User: The target is a helix-turn-helix transcriptional regulator from Chloroflexota.

Target sequence: MILKNRLAELMAEYGRKTGNRLTQDDLSQETKVAQSTISAYVTNKVRRYDARIVETFLEFFGCNVTEFFVLDEGIAEDRQDEENGHRPQRVSQGQNA

Starting nanobody, numbered sequentially along the chain: QVQLQESGGGLVQAGGSLRLSCAASGRTSSNFAIGWFRQAPGKEREFVTAIYGILGWTNYADSVKGRFTISRDNAKNTAYLQMNSLKPEDTAVYYCAGARGISGTEPDDYDYWGQGTQVTVSS

Predicted structure:
């Protein structure tokens, strides 16, 4: 399994809801998180998550942890994201990382 | 918790102006959206305008663009709705609404609501 975040999707939803595109620079100004850090989140290059930064995004978007993170099964990455903790195993193949 | 209190409603002649205020207490988040909705008798509550985030982006319903202006004084935790060139169809109860996080133009996007203030525009 690979841990991924949904910051890019949340930024897109914010822009759609408010009618104002939320750029990485805008989010940096709103949250005081460095733009380079936001870029790393958006591209899912982050492998060490700082709790304070994550909490800042959860508060900004008004979402919980399950809306911000997703476990990606690798090969079948779109199939089971919503089922998360009920996936007891890789019964058919080694999907988890 | 956040509590919202509207003020400034009343009776005004068509073509006139009113300024509504929405005072928020208990607000702790910099990303707190304040919006205005209105509801005329027999109609559903409809979006009027909102101001979002620290940067203060705004959104306006087409029916009020150019006539209404939302603004905010962060030091006072107060939003203002300046309503100019009022028309009889602007007659409604005006509600202040607040939200943390992602919010747009739907009432369900907003978590906190004031009690409403009546605006009546006579012809």
């Amino acid at each position: 399994m690979i841990l991924k975040n949904r910051l890019a999707e949340l930024m897109a939803e914010y822009g759609r809801k408010t009618g104002n595109r939320l750029t990485q620079d805008d989010l940096s100004q709103e949250t005081k998180v460095a733009q380079s850090t936001i870029s790393a989140y958006v591209t899912n290059k982050v492998r060490r998550y700082d709790a304070r930064i994550v909490e800042t995004f959860l508060e900004f978007f008004g979402c919980n942890v399950t809306e911000f993170f997703v476990l990606d099964e690798g090969i079948a990455e779109d199939r089971q994201d919503e089922e998360n903790g009920h996936r007891p195993q890789r019964v058919s193949q080694g999907q988890n990382a | 918790q956040v509590q919202l209190q509207e003020s400034g409603g009343g009776l005004v002649q068509a073509g006139g102006s009113l300024r509504l205020s929405c005072a928020a207490s208990g607000r702790t988040s910099s990303n707190f959206a304040i919006g205005w909705f209105r509801q005329a008798p027999g109609k559903e509550r409809e979006f009027v305008t909102a101001i979002y985030g620290i940067l203060g982006w705004t959104n306006y319903a087409d029916s009020v663009k150019g006539r209404f202006t939302i603004s905010r004084d962060n030091a006072k935790n107060t939003a203002y709705l300046q309503m100019n060139s009022l028309k009889p169809e602007d007659t409604a109860v005006y509600y202040c609404a607040g939200a943390r996080g992602i919010s747009g133009t739907e009432p369900d996007d907003y978590d906190y609501w004031g009690q409403g203030t009546q605006v009546t525009v006579s012809s």

Reply: All structures and changes in binding described here are computed predictions rather than measurements.

User: In the first round, does Gly104→Asp improve the nanobody's affinity for the target?

Reply: No, predicted affinity drops sharply. Gly104, in CDR3, only grazes the target's Lys17. An aspartate might seem a natural partner for that lysine, but the variant has no reliable pose. The loop may need glycine's small size or flexibility. The starting sequence remains the working design.

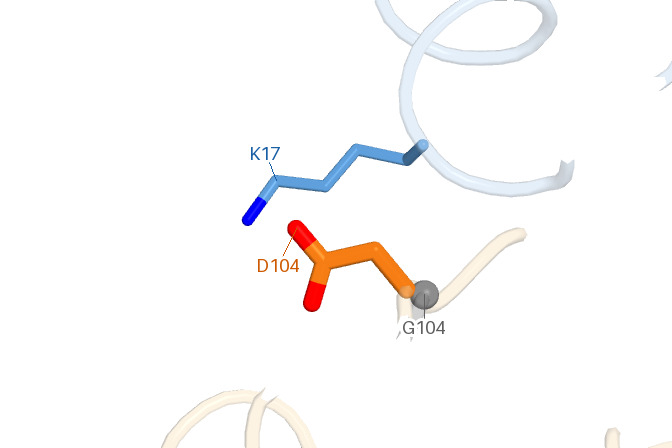
Gly104→Asp is overlaid on the earlier pose, with the old residue in gray, the new one in orange and the target's Lys17 in blue. Here and below, any dashes link polar atoms that lie close in one sampled model; the text goes by what most predictions agree on, which may be fewer bonds.

User: Does Asp109→Asn weaken or strengthen the association?

Reply: It weakens it, by prediction. Asp109, in CDR3, forms a salt bridge with the target's Lys17. Asparagine is similar in shape but neutral, and the variant cannot be placed confidently. The negative charge probably matters, so Asp109 stays.

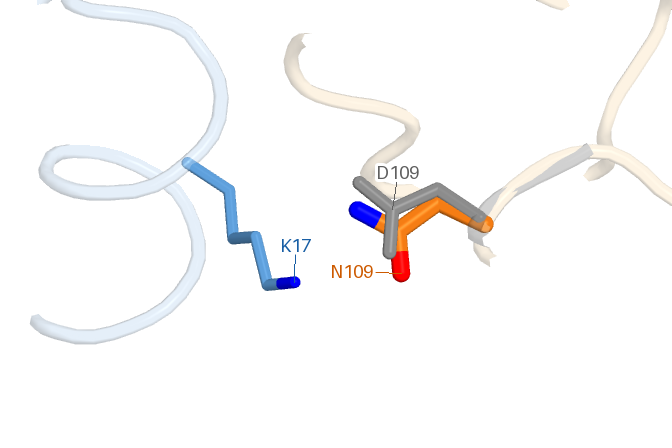
Asp109→Asn is overlaid on the earlier pose beside the target's Lys17.

User: Does Ser30→Gly confer improved recognition of the target?

Reply: Yes, predicted recognition improves. Neither residue at this CDR1 position touches the target consistently, so the contacts don't explain the gain. Glycine might let the loop settle more comfortably. Gly30 joins the working design.

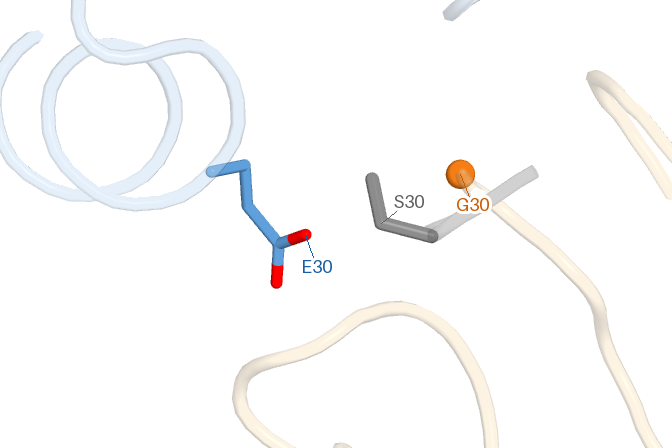
The binder's Ser30→Gly is shown with the target's Glu30.

User: Does Tyr52→Trp make the binder stick better?

Reply: Yes, it is predicted to improve binding. Tyr52, in CDR2, rests against the target's Thr18, and tryptophan does the same. Its broader ring may cover the threonine's methyl group more fully. The working design now carries Gly30 and Trp52.

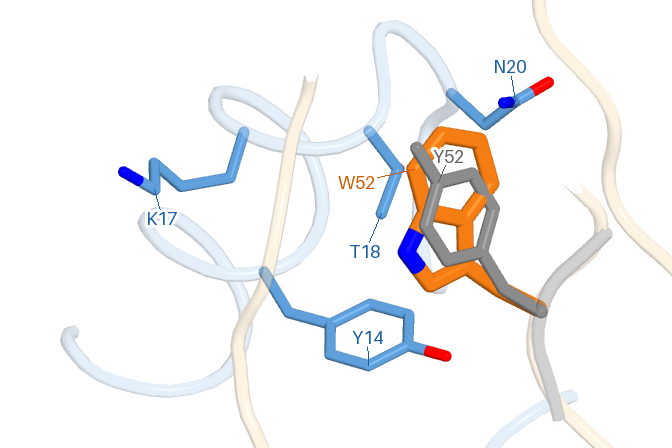
Tyr52→Trp is shown with the target's Tyr14, Lys17, Thr18 and Asn20.

User: Does Gly101→Arg favour binding or disfavour it?

Reply: It strongly disfavours it in the model. Gly101, in CDR3, lies lightly against the target's Tyr14, Phe60, Phe61 and Gly62, whereas arginine only brushes Gly62. The binder shifts, and despite some new contacts, its Ile102 loses both its packing on the target's Glu13 and its backbone hydrogen bond to Phe61. There seems to be too little room, and Gly101 stays.

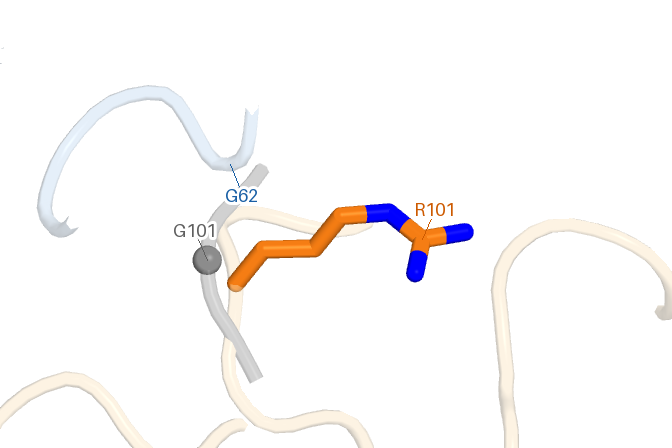
Gly101→Arg is shown by the target's Gly62, with the old binder overlaid on the new pose.

User: Does Asp109→Glu improve affinity?

Reply: No, predicted affinity is about steady. Glutamate preserves the salt bridge to the target's Lys17 and also packs against it. Together with the asparagine result, this suggests that charge matters more here than length. The working design keeps Asp109.

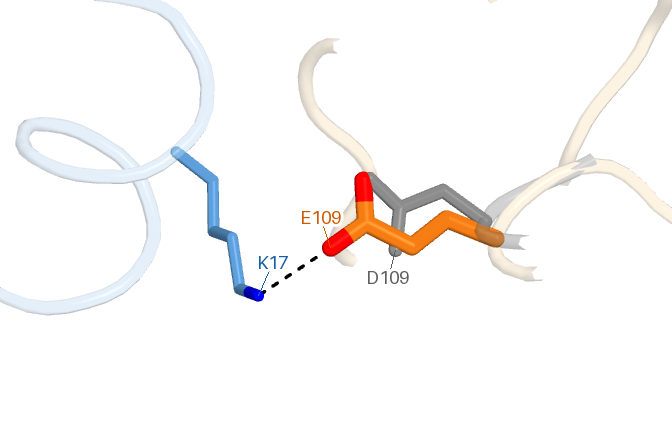
Asp109→Glu is shown with the target's Lys17.

User: Does Asn31→Ser weaken or strengthen the association?

Reply: It is predicted to do neither. In the working design, this CDR1 asparagine packs against the target's Tyr14 and Phe60, hydrogen-bonding to the tyrosine and to the Phe60 backbone. Serine still lies against Phe60 but bonds to the target's Glu59 backbone instead. The new arrangement apparently serves about as well, and Asn31 is retained.

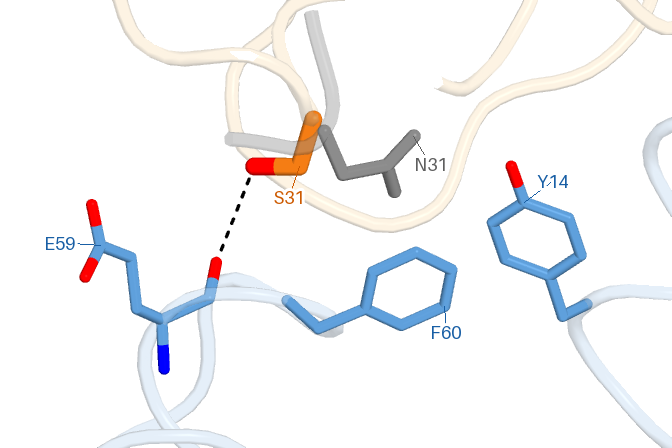
Asn31→Ser is shown with the target's Tyr14, Glu59 and Phe60.

User: Does Leu55→Asn improve recognition?

Reply: No, predicted recognition worsens greatly. Leu55, in CDR2, lies across the target's Asp26, Gln29 and Glu30, and its backbone hydrogen-bonds to Glu30. Asparagine trades all that for a hydrogen bond to Asp26. The binder's Ile54 gains packing but loses its own backbone bond to Glu30. Even polar side chains have carbon stems, and leucine probably suits this patch by covering them. It stays.

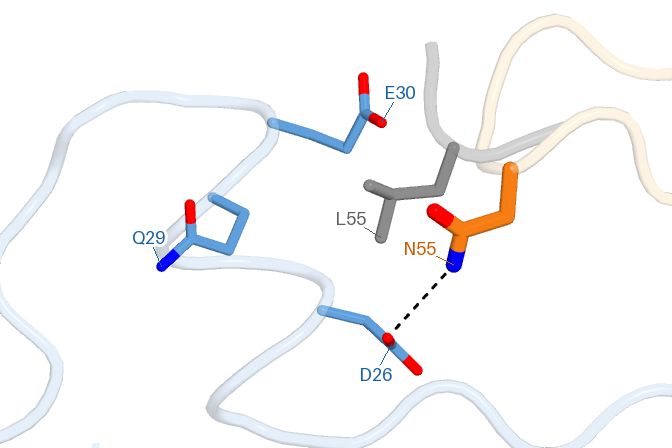
Leu55→Asn is shown with the target's Asp26, Gln29 and Glu30.

User: Does Gly104→Leu make the binder stick better?

Reply: No, predicted binding becomes much worse. The light contact with the target's Lys17 disappears, and leucine finds no lasting partner. The pose moves, and although other hydrogen bonds form, the binder's Asn31 and Asn59 lose theirs to the target's backbone. With both charged and hydrophobic replacements faring badly, glycine itself seems important, and it remains.

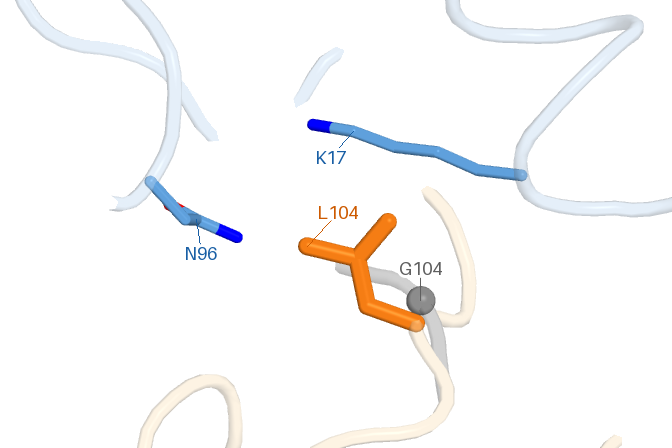
Gly104→Leu is shown with the target's Lys17 and Asn96, with the old binder overlaid on the new pose.

User: Does Gly53→Ser favour binding or disfavour it?

Reply: The prediction strongly disfavours it. Gly53, in CDR2, skims the target's Tyr14 and Glu30, while serine skims only Glu30. The binder's Ile54 picks up packing but loses its backbone bond to Glu30, and Leu55 comes away from the target's Gln29 and Glu30. Even a small side chain appears to disturb this loop, so Gly53 is kept.

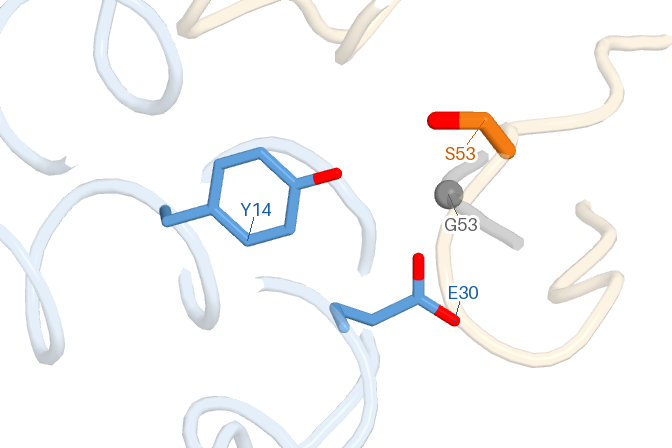
Gly53→Ser is shown with the target's Tyr14 and Glu30.

User: Does Thr58→Leu raise affinity?

Reply: No, computed affinity falls steeply. Thr58, in CDR2, hydrogen-bonds through its backbone to the target's Asn20, and the leucine variant yields no dependable pose. Leucine could in principle make the same bond, so the cause is unclear, though threonine's branched shape may help hold the backbone in position. Thr58 stays.

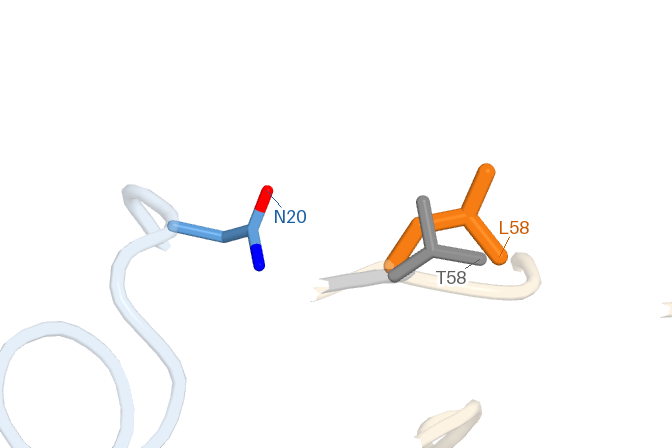
Thr58→Leu is overlaid on the earlier pose near the target's Asn20.

User: Does Gly101→Val weaken or strengthen the association?

Reply: It weakens it considerably in the model. Valine packs against the target's Phe61 and Gly62, which glycine only grazes. However, the binder's Ile102 loses contact with the target's Glu13, and Trp57 loses packing on Tyr14 and Glu30. New hydrogen bonds from both binder tryptophans apparently don't compensate. The mutation is dropped.

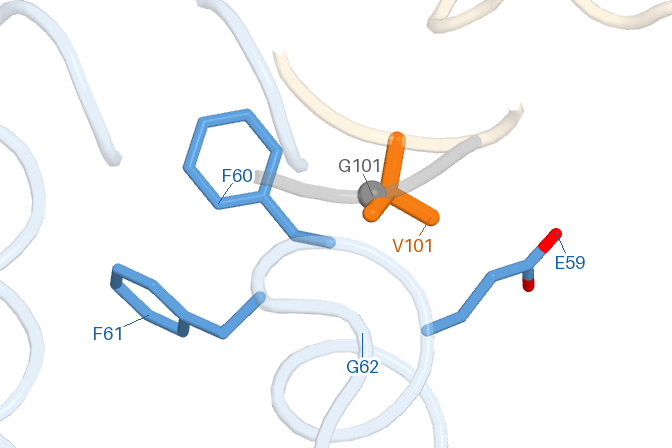
Gly101→Val is shown with the target's Glu59, Phe60, Phe61 and Gly62, with the old binder overlaid on the new pose.

User: Does Gly101→Lys confer better recognition?

Reply: No, predicted recognition is far poorer. Glycine's close approach to the target around Phe60 and Phe61 gives way to an uncertain pose. Arginine, valine and lysine all pay heavily here, which points to lack of space more than to charge. Gly101 remains.

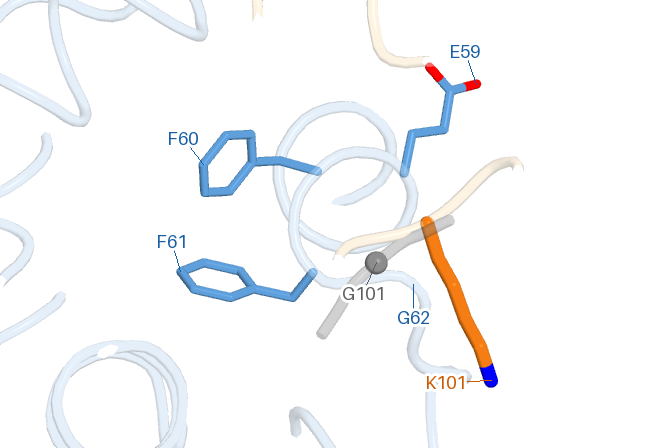
Gly101→Lys is shown with the target's Glu59, Phe60, Phe61 and Gly62.

User: Does Ser103→Asp help the binder stick?

Reply: No, it makes predicted binding much worse. Ser103, in CDR3, lightly touches the target's Lys17 and Thr18, and the aspartate variant has no trustworthy pose. A nearby lysine evidently doesn't guarantee a useful salt bridge, perhaps because the carboxylate would be poorly oriented or partly buried. Ser103 is kept.

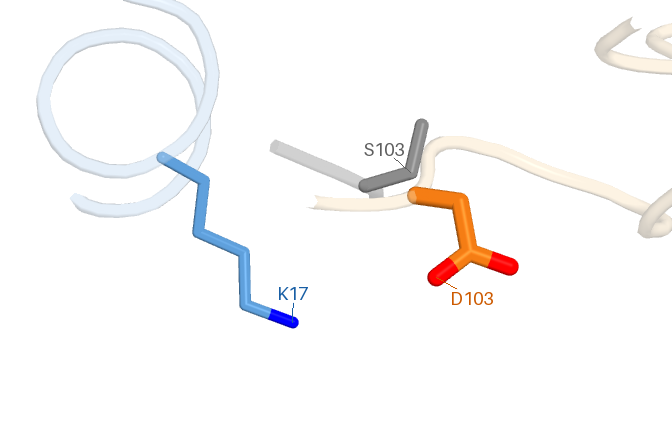
Ser103→Asp is shown with the target's Lys17.

User: With Gly30 and Trp52 now present, does Gly104→Asp favour binding or disfavour it?

Reply: It is again predicted to disfavour it strongly. As in the first round, glycine's slight contact with the target's Lys17 is replaced by no convincing pose. The two adopted mutations don't rescue it, and the working design is unchanged.

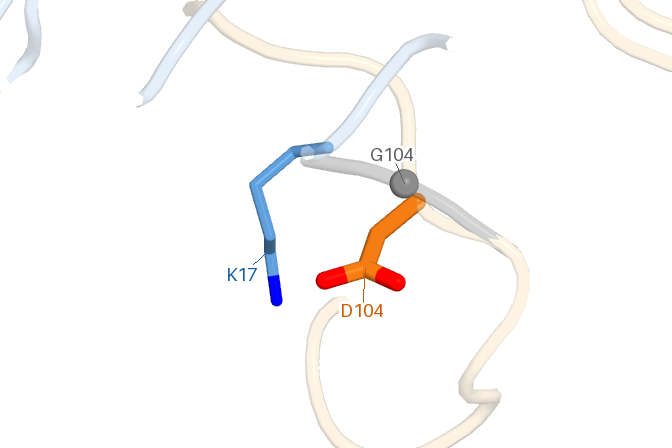
Gly104→Asp is overlaid on the working design's pose near the target's Lys17.

User: Does Ile102→Pro improve affinity?

Reply: No, predicted affinity drops a long way. Ile102, in CDR3, nestles among the target's Glu13, Tyr14, Lys17 and Phe61, with a backbone-to-backbone hydrogen bond to Phe61. Proline retains packing on Tyr14 and Phe61 and gains a backbone bond to Lys17, but lacks an amide hydrogen and loses the bond to Phe61. CDR2 contacts rearrange too. The lost bond and reduced packing probably both count, and Ile102 stays.

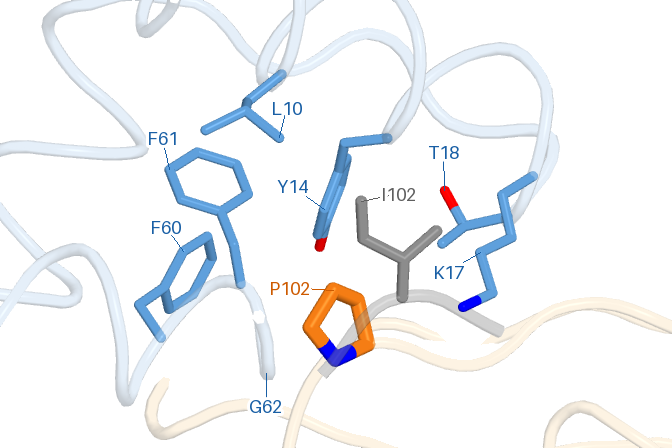
Ile102→Pro is shown with target residues including Tyr14, Lys17 and Phe61.

User: Does Ile102→Trp weaken or strengthen the association?

Reply: It is predicted to weaken it greatly. Tryptophan packs on the target's Tyr14, Lys17 and Phe61 and reaches Thr18, but gives up the Glu13 contact and the backbone bond to Phe61. Proline loses the same two, suggesting that isoleucine's particular fit matters more than hydrophobic bulk. Ile102 is retained.

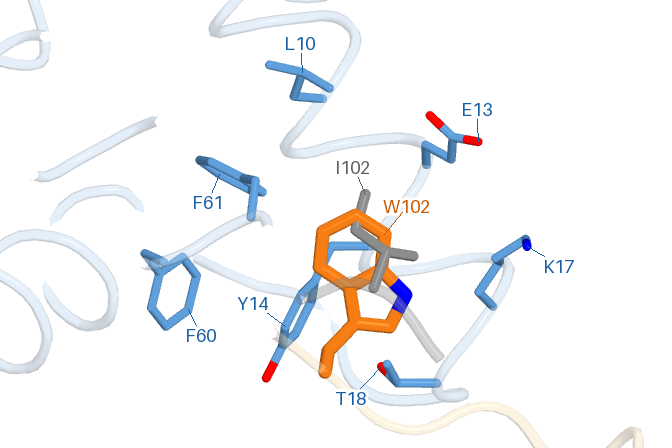
Ile102→Trp is shown with target residues including Glu13, Tyr14, Lys17, Thr18 and Phe61.

User: Does Asn59→Asp improve recognition?

Reply: No, modelled recognition worsens sharply. The binder's Asn59, in CDR2, hydrogen-bonds to the backbone of the target's Thr18, while the aspartate variant cannot be placed reliably. Asparagine probably donates to a backbone carbonyl, which a charged aspartate cannot do. Asn59 stays.

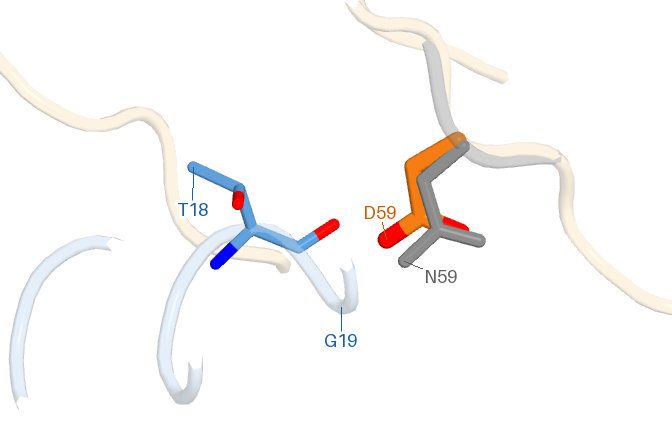
Asn59→Asp is overlaid on the earlier pose near the target's Thr18 and Gly19.

User: Does Trp57→Phe make the binder stick better?

Reply: Yes, predicted binding improves. Trp57, in CDR2, packs against the target's Tyr14, Asn20, Leu22, Asp26 and Glu30. Phenylalanine keeps all of these except Glu30. The smaller ring may sit more easily by Tyr14 and Leu22 without crowding the glutamate. Phe57 enters the working design.

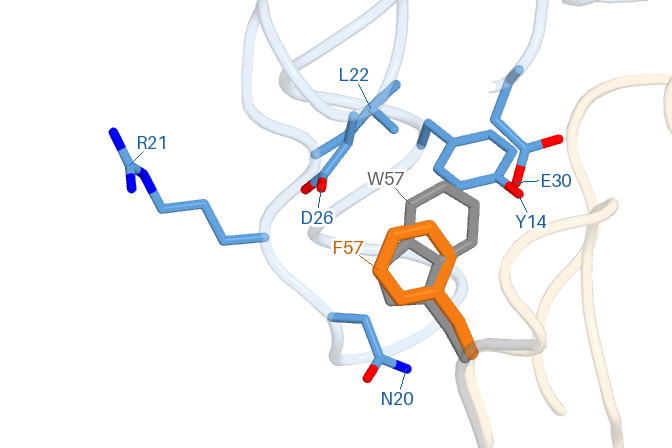
Trp57→Phe is shown with the target's Tyr14, Asn20, Arg21, Leu22, Asp26 and Glu30.

User: Which design is best overall?

Reply: The one combining Ser30→Gly, Tyr52→Trp and Trp57→Phe. It is predicted to bind far better than the starting nanobody, with a confidently modelled interface.

Its sequence is: QVQLQESGGGLVQAGGSLRLSCAASGRTSGNFAIGWFRQAPGKEREFVTAIWGILGFTNYADSVKGRFTISRDNAKNTAYLQMNSLKPEDTAVYYCAGARGISGTEPDDYDYWGQGTQVTVSS

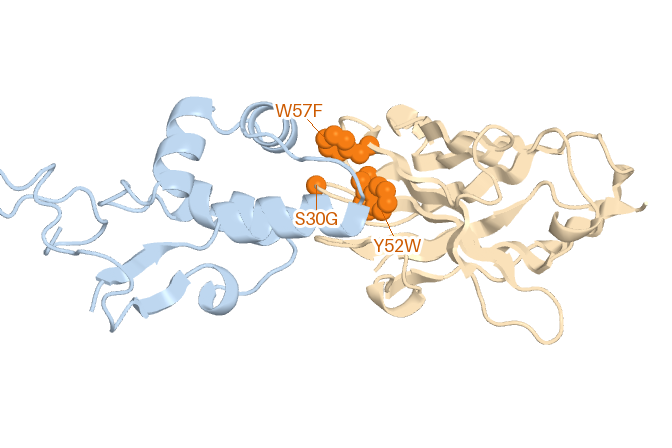
The final complex shows the target in pale blue, the binder in pale orange and the changed side chains as orange spheres.

User: What does this target want from a binder?

Reply: The predictions favour well-fitted hydrophobic side chains held in place by backbone hydrogen bonds. In CDR3, that means isoleucine at 102, beside the target's Tyr14 and bonded to its Phe61 backbone, plus either acidic residue at 109 for the target's Lys17.

In CDR2, they favour tryptophan at 52 against the target's Thr18, leucine at 55 across Asp26, Gln29 and Glu30, and phenylalanine at 57 by Tyr14 and Leu22. The backbones of the binder's Ile54 and Leu55 bond to the target's Glu30, Thr58's backbone bonds to Asn20, and position 59 appears to need a hydrogen-bond donor for the Thr18 backbone.

In CDR1, glycine is preferred at 30, and asparagine or serine serves at 31 against the target's Phe60. The binder's Arg27 forms a salt bridge with the target's Glu59 in the final model, though no round tests its importance.

The predictions argue against replacing the binder's glycines at 53, 101 and 104, adding negative charge at 59, 103 or 104, or removing it at 109. They also disfavour asparagine at 55, leucine at 58, and proline or tryptophan at 102, where the backbone bond to the target appears worth more than the new contacts either one brings.